# Mutations in a nanobody designed against RimM

The target is the PRC barrel domain of ribosome maturation factor RimM from Shouchella clausii.

Target sequence: EHEYYYHEIIGCTVVDEEGTKLGKIKDIIETGANDVWVVDRQQRKDLLLPYIEEVVKEVDVENKRIRVHIMEGL

Starting nanobody (VHH), numbered sequentially along the chain: QLQLVESGGGLVQAGGSMRLSCAASGFTLIYNTGWHRQAPGKQRELVAKIVNGRTYYDDSVKGRFTISRDNTKNTVYLQMNSLKVEDTAVYYCAASEIKLYGTEDYWGQGTQVTVSS

All structures and effects on binding are computed rather than measured, and reflect how a structure prediction model judges the interface.

Design 1. Mutating binder asparagine 32 to glutamate and threonine 103 to tyrosine is predicted to be helpful. In CDR3, Thr103 rests against target Leu48, whereas the larger Tyr103 also reaches target Lys45 and Asp46. Position 32 in CDR1 has no consistent contact before or after. Binder Leu29 loses its contact with target Thr31, and binder Tyr101 its hydrogen bond to the target Met71 backbone. The tyrosine's wider reach may explain the gain, though neither mutation is tested alone. Both enter the baseline, the best design so far.

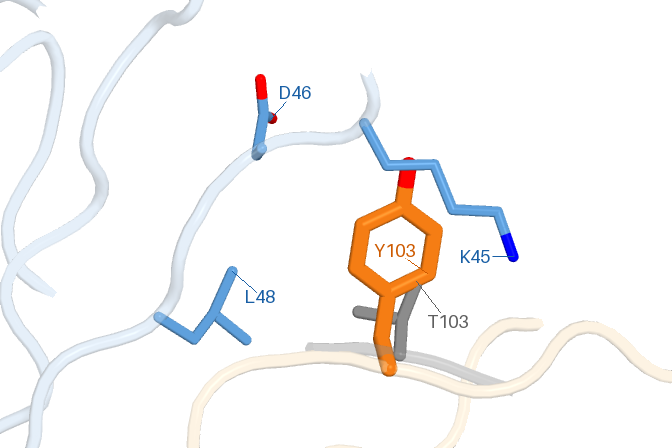
Threonine 103 to tyrosine beside target Lys45, Asp46 and Leu48, with the old side chain gray, the new one orange and target residues blue. Each close-up shows one of several predicted models, with close polar atoms joined by dashes; some don't hold up in repeat predictions, and the text doesn't count them.

Design 2. Tyrosine 31 to phenylalanine with asparagine 52 to tyrosine gives a large predicted loss. In the baseline, binder Tyr31 lies against target Ile29 and Leu48 and hydrogen bonds to Asp46. Binder Asn52, in CDR2, hydrogen bonds to target Asp27 and the Ile28 backbone. The mutant cannot be placed reliably on the target, so disruption of these polar contacts is only a possible cause.

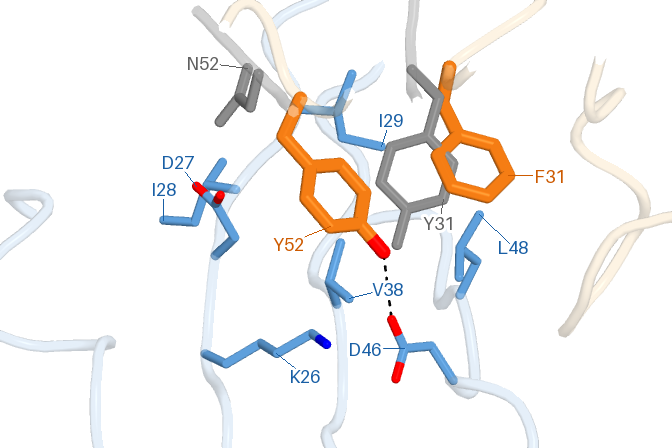
Tyrosine 31 to phenylalanine and asparagine 52 to tyrosine, with target Asp27, Ile28, Ile29, Asp46 and Leu48.

Design 3. Changing tyrosine 31 to lysine and isoleucine 98 to glutamate is predicted to be very harmful. Binder Tyr31 and Ile98, the latter in CDR3, both cover target Ile29 and Leu48. No dependable arrangement emerges for the mutant, but burying charged groups against this hydrophobic patch would probably be costly.

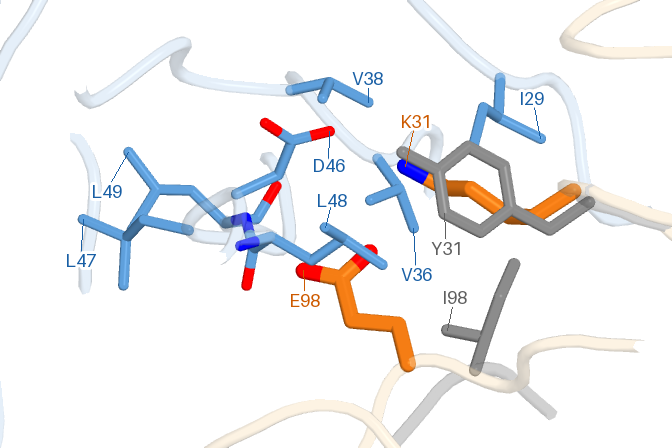
Tyrosine 31 to lysine and isoleucine 98 to glutamate, overlaid on the baseline pose near target Ile29, Val38, Asp46 and Leu48.

Design 4. Asparagine 52 to serine and tyrosine 103 to glutamate together produce a large predicted loss. The complex is too uncertain to assign contacts. Serine may be too short to bridge target Asp27 and Ile28 as asparagine does, while glutamate would replace an aromatic ring with a negative charge beside target Asp46.

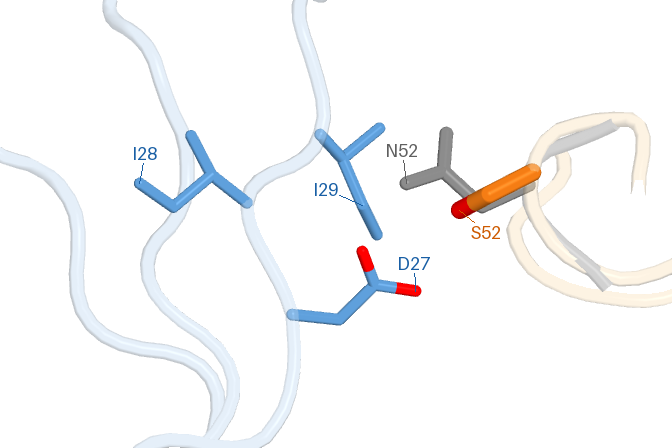
Asparagine 52 to serine, overlaid on the baseline pose beside target Asp27, Ile28 and Ile29.

Design 5. Glycine 102 to serine, paired with tyrosine 103 to glutamate, is predicted to be harmful. Binder Ser102, like the glycine, only grazes the target. Binder Glu103 gives up the tyrosine's packing and sits close to target Asp46, suggesting charge repulsion. Binder Tyr101 recovers its hydrogen bond to the target Met71 backbone, but the baseline remains ahead.

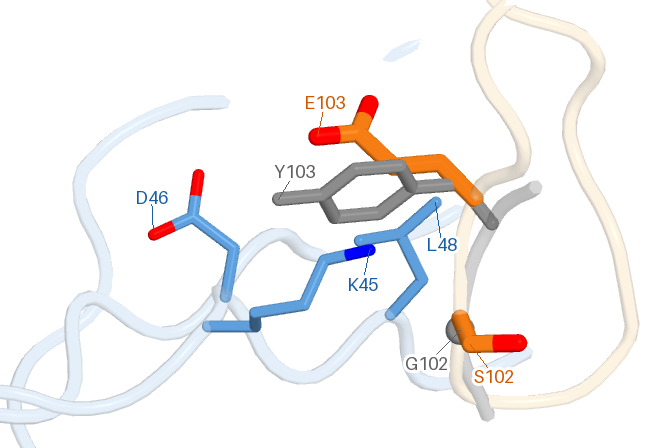
Glycine 102 to serine and tyrosine 103 to glutamate near target Lys45, Asp46 and Leu48.

Design 6. Mutating asparagine 52 to isoleucine and isoleucine 98 to valine is predicted to be harmless, leaving the design about level with the baseline. Binder Ile52 exchanges the asparagine's hydrogen bonds for packing against target Asp27 and Ile29. The shorter Val98 keeps target Leu48 but loses Ile29, which binder Ile30 now contacts. New nonpolar contacts may offset those lost. Neither mutation is carried forward.

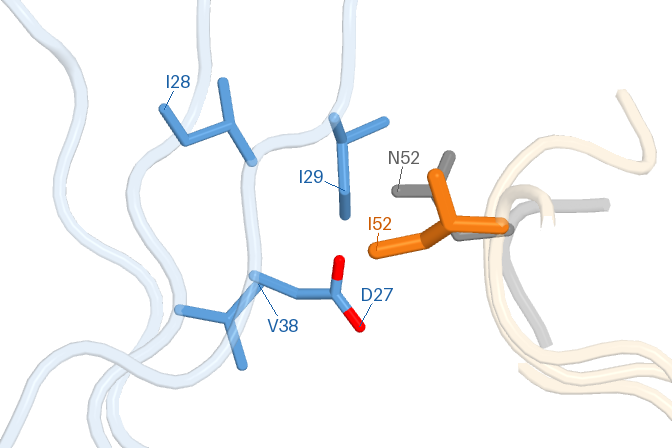
Asparagine 52 to isoleucine with target Asp27, Ile28, Ile29 and Val38.

Design 7. Tyrosine 31 to phenylalanine plus tyrosine 101 to methionine yields a predicted loss. Binder Phe31 still meets target Ile29 and Leu48 but lacks the hydroxyl that bonds to Asp46. In CDR3, Tyr101 sits among target Leu47, Leu49, Pro50, Val55, Ile70, Met71 and Leu74. Methionine preserves its backbone hydrogen bond with target Leu48 but loses Leu47, Leu49 and Pro50, apparently filling the pocket less well. Binder Leu29 regains target Thr31, while binder Ile98 loses target Ile29. Either mutation could be responsible.

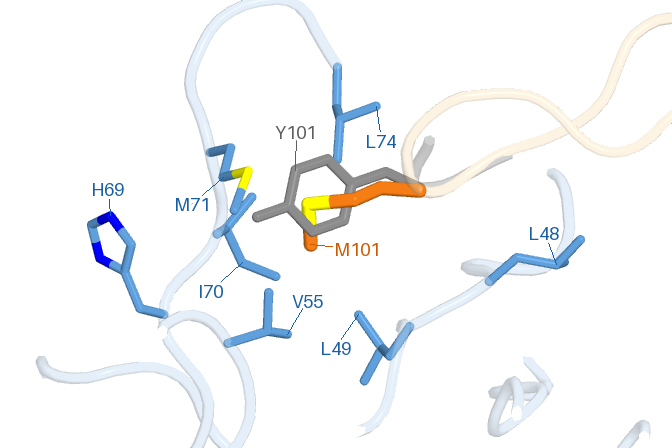
Tyrosine 101 to methionine among target Leu48, Leu49, Val55, Ile70, Met71 and Leu74.

Design 8. With asparagine 52 to leucine and tyrosine 101 to leucine, the predicted loss is large. The nanobody's position on the target is unresolved. Leucine cannot make the side-chain hydrogen bonds of binder Asn52, and it may be too small for the pocket around binder Tyr101. Design 6 suggests that losing those bonds is not the whole explanation.

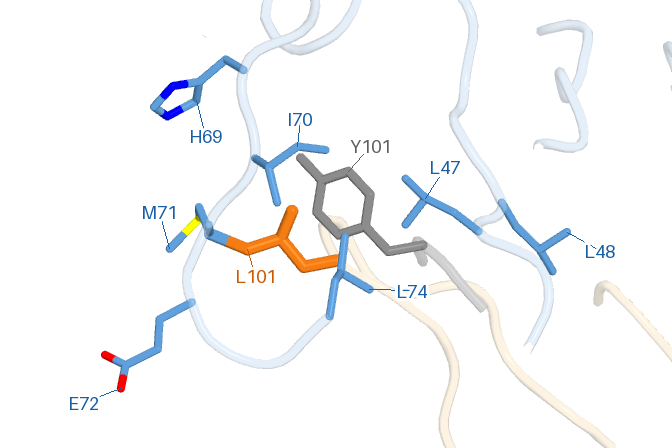
Tyrosine 101 to leucine near target Leu47, Leu48, Ile70, Met71 and Leu74.

Design 9. Leucine 100 to phenylalanine and tyrosine 103 to tryptophan are jointly predicted to be very harmful. In the baseline, Leu100 of CDR3 leans on target Pro50, and binder Tyr103 covers target Lys45, Asp46 and Leu48. Both replacements add bulk and might crowd the loop, although there is no trustworthy mutant complex to show this.

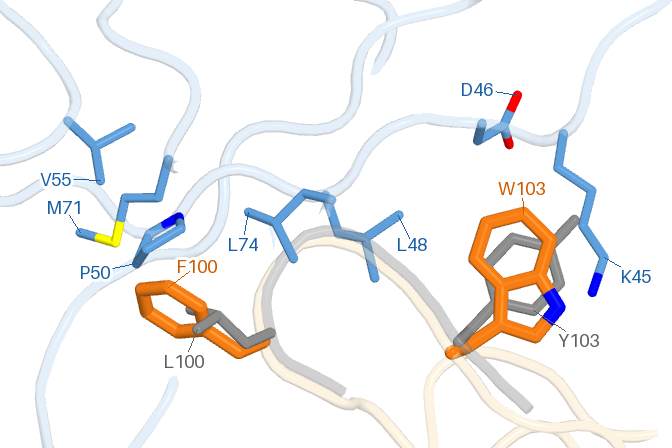
Leucine 100 to phenylalanine and tyrosine 103 to tryptophan, with target Lys45, Asp46, Leu48 and Pro50.

Design 10. Combining asparagine 52 to leucine with tyrosine 103 to tryptophan brings a large predicted loss. The pair removes the amide facing target Asp27 and enlarges the ring beside target Lys45, and no clear binding mode results. Each mutation has already fared badly with another partner, which casts suspicion on both without isolating either.

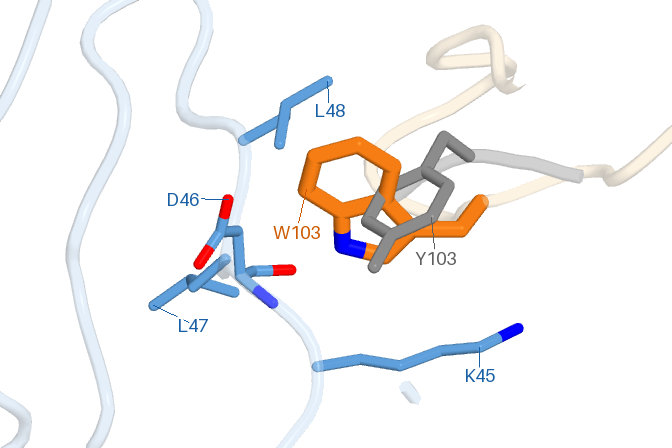
Tyrosine 103 to tryptophan, overlaid on the baseline pose near target Lys45, Asp46, Leu47 and Leu48.

Design 11. Changing arginine 54 to proline and tyrosine 103 to valine is predicted to be harmful. Arg54 in CDR2 forms a salt bridge with target Asp27, whereas proline makes no lasting contact. Binder Val103 reaches only target Leu48, like the original threonine. Lost charge pairing and reduced packing plausibly outweigh the restored hydrogen bond between binder Tyr101 and the target Met71 backbone.

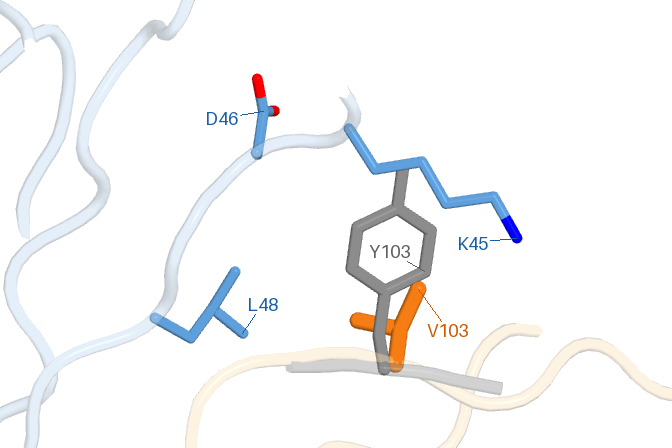
Tyrosine 103 to valine beside target Lys45, Asp46 and Leu48.

Design 12. Isoleucine 30 to lysine with asparagine 52 to methionine leads to a large predicted loss. Ile30 in CDR1 only brushes target Ile29, so its contacts explain little. Methionine puts a long, flexible side chain where binder Asn52 bonds to target Asp27 and Ile28. It may fit poorly there, but the mutant's placement is too doubtful to tell.

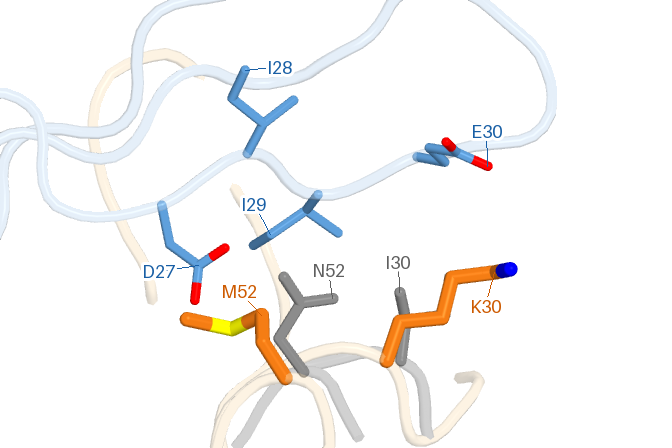
Isoleucine 30 to lysine and asparagine 52 to methionine near target Asp27, Ile28, Ile29 and Glu30.

Design 13. Asparagine 52 to methionine, now with leucine 100 to tyrosine, is predicted to be very harmful. The model does not settle on a convincing complex. Possible causes are the missing amide opposite target Asp27 and a bulky ring where leucine meets target Pro50, the latter being consistent with design 9.

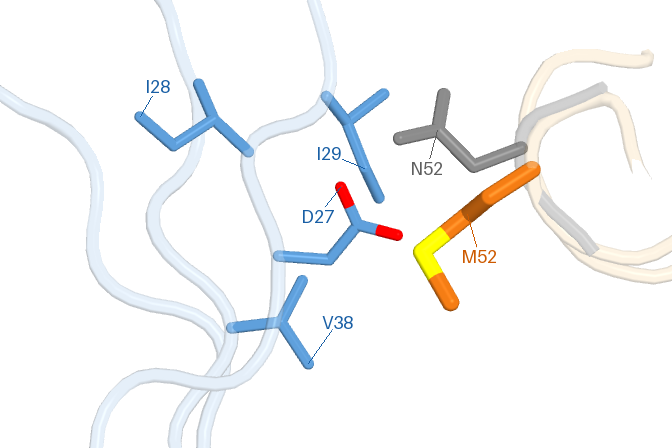
Asparagine 52 to methionine with target Asp27, Ile28, Ile29 and Val38.

Design 14. For tyrosine 31 to aspartate and glycine 102 to leucine, the result is a large predicted loss. The new contacts cannot be established. Aspartate would strip the ring from target Ile29 and Leu48 and bring a like charge toward target Asp46. Leucine may also be hard to accommodate where binder Gly102 skims target Asp46 and Leu48.

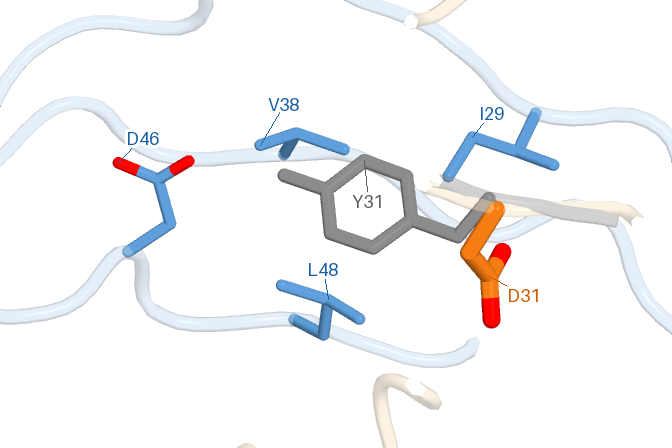
Tyrosine 31 to aspartate, overlaid on the baseline pose beside target Ile29, Val38, Asp46 and Leu48.

Design 15. Mutating arginine 54 to valine and tyrosine 103 to tryptophan is predicted to be very harmful. Valine cannot replace the salt bridge to target Asp27, and the bound geometry is uncertain. The same uncertainty accompanies binder Trp103 in designs 9 and 10, suggesting that its larger ring fits badly, although it always comes with another mutation.

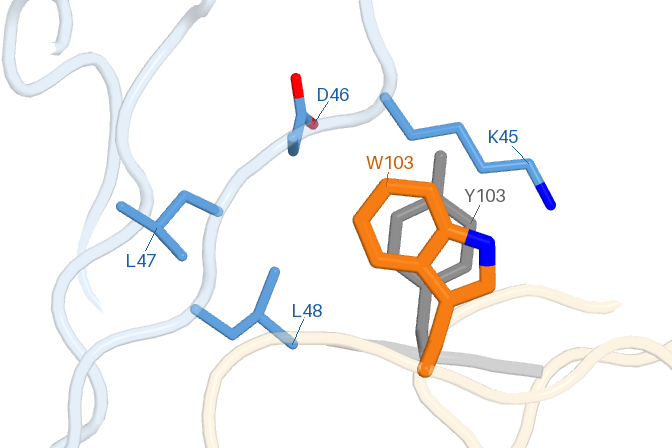
Tyrosine 103 to tryptophan with target Lys45, Asp46, Leu47 and Leu48.

Design 16. Valine 51 to asparagine and tyrosine 101 to leucine cause a large predicted loss. No reliable interface is available to inspect. In the baseline, Val51 of CDR2 has only marginal contact with target Asp27, while binder Tyr101 fills the hydrophobic pocket. The leucine is thus the likelier cause, in line with design 8, though an effect on CDR2 shape is also possible.

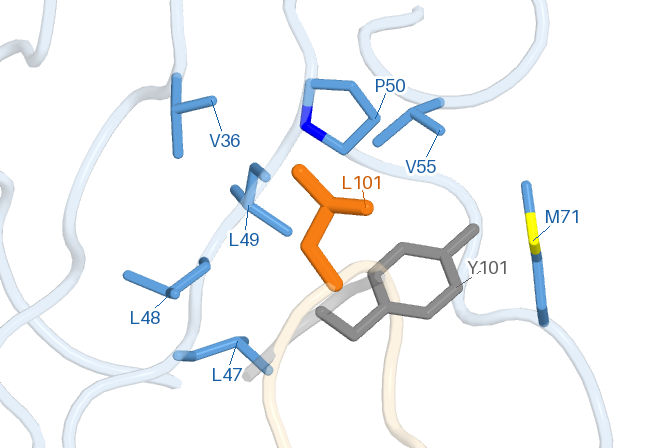
Tyrosine 101 to leucine among target Leu47, Leu48, Leu49, Pro50, Val55 and Met71.

Design 17. Leucine 29 to asparagine with glycine 102 to aspartate gives a large predicted gain. Binder Asn29 contacts target Thr31, which the baseline leucine does not steadily reach. Where glycine hardly meets the target, binder Asp102 lies against target Lys45 and forms a salt bridge with it. Binder Tyr31 adds target Val38, and binder Tyr101 regains its bond to the target Met71 backbone while losing Leu74. Binder Glu32 now lies near target Asp46, a possible repulsion. The salt bridge is a plausible source of the gain, but the two mutations are not separated. Both enter the baseline.

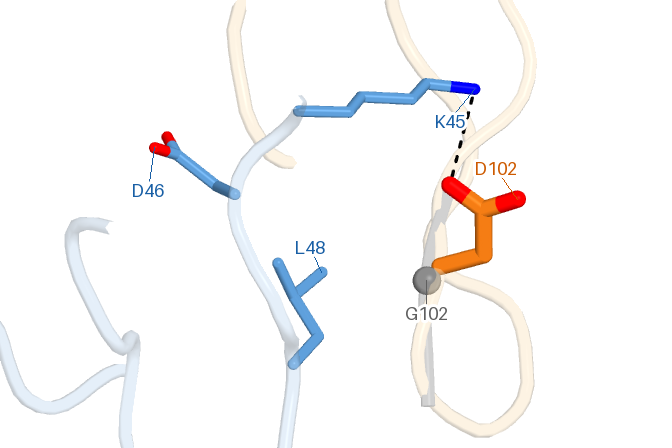
Glycine 102 to aspartate beside target Lys45, Asp46 and Leu48.

Design 17 is the best overall, carrying leucine 29 to asparagine, asparagine 32 to glutamate, glycine 102 to aspartate and threonine 103 to tyrosine. It shows a large predicted gain over the start, and its interface is modelled with moderate confidence.

Final sequence: QLQLVESGGGLVQAGGSMRLSCAASGFTNIYETGWHRQAPGKQRELVAKIVNGRTYYDDSVKGRFTISRDNTKNTVYLQMNSLKVEDTAVYYCAASEIKLYDYEDYWGQGTQVTVSS

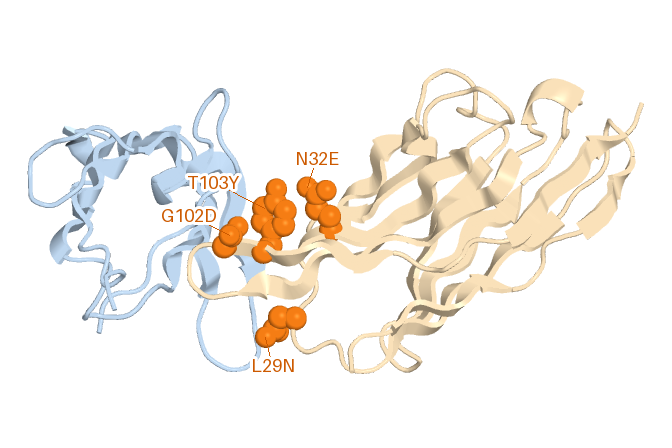
The whole final complex, with the target pale blue, the binder pale orange and side chains that differ from the start as orange spheres.

The predictions favor a binder that covers the target's hydrophobic surfaces and pairs with the charges beside them. In CDR3, this means Tyr101 in the pocket lined by target Leu47, Leu49, Pro50, Val55 and Ile70, with a backbone hydrogen bond to Leu48. Aliphatic side chains at binder positions 98 and 100 cover target Leu48 and Pro50. An acidic residue at binder position 102 pairs with target Lys45, while binder Tyr103 rests on target Lys45 and Leu48 and adds a backbone hydrogen bond to the lysine.

In the other loops, the predictions favor binder Tyr31, with its ring against target Ile29, Val38 and Leu48 and its hydrogen bond to Asp46, and binder Asn29 beside target Thr31. Binder Asn52 and Arg54 supply polar and positive partners for target Asp27, although isoleucine at 52 is tolerated alongside Val98.

Because all mutations come in pairs, advice on single positions is tentative. The predictions disfavor binders with charges at 31 and 98, leucine or methionine at 101, aromatic rings at 100, leucine at 102, or tryptophan, glutamate or valine at 103. They also argue against removing Arg54 or placing serine, leucine, methionine or tyrosine at 52.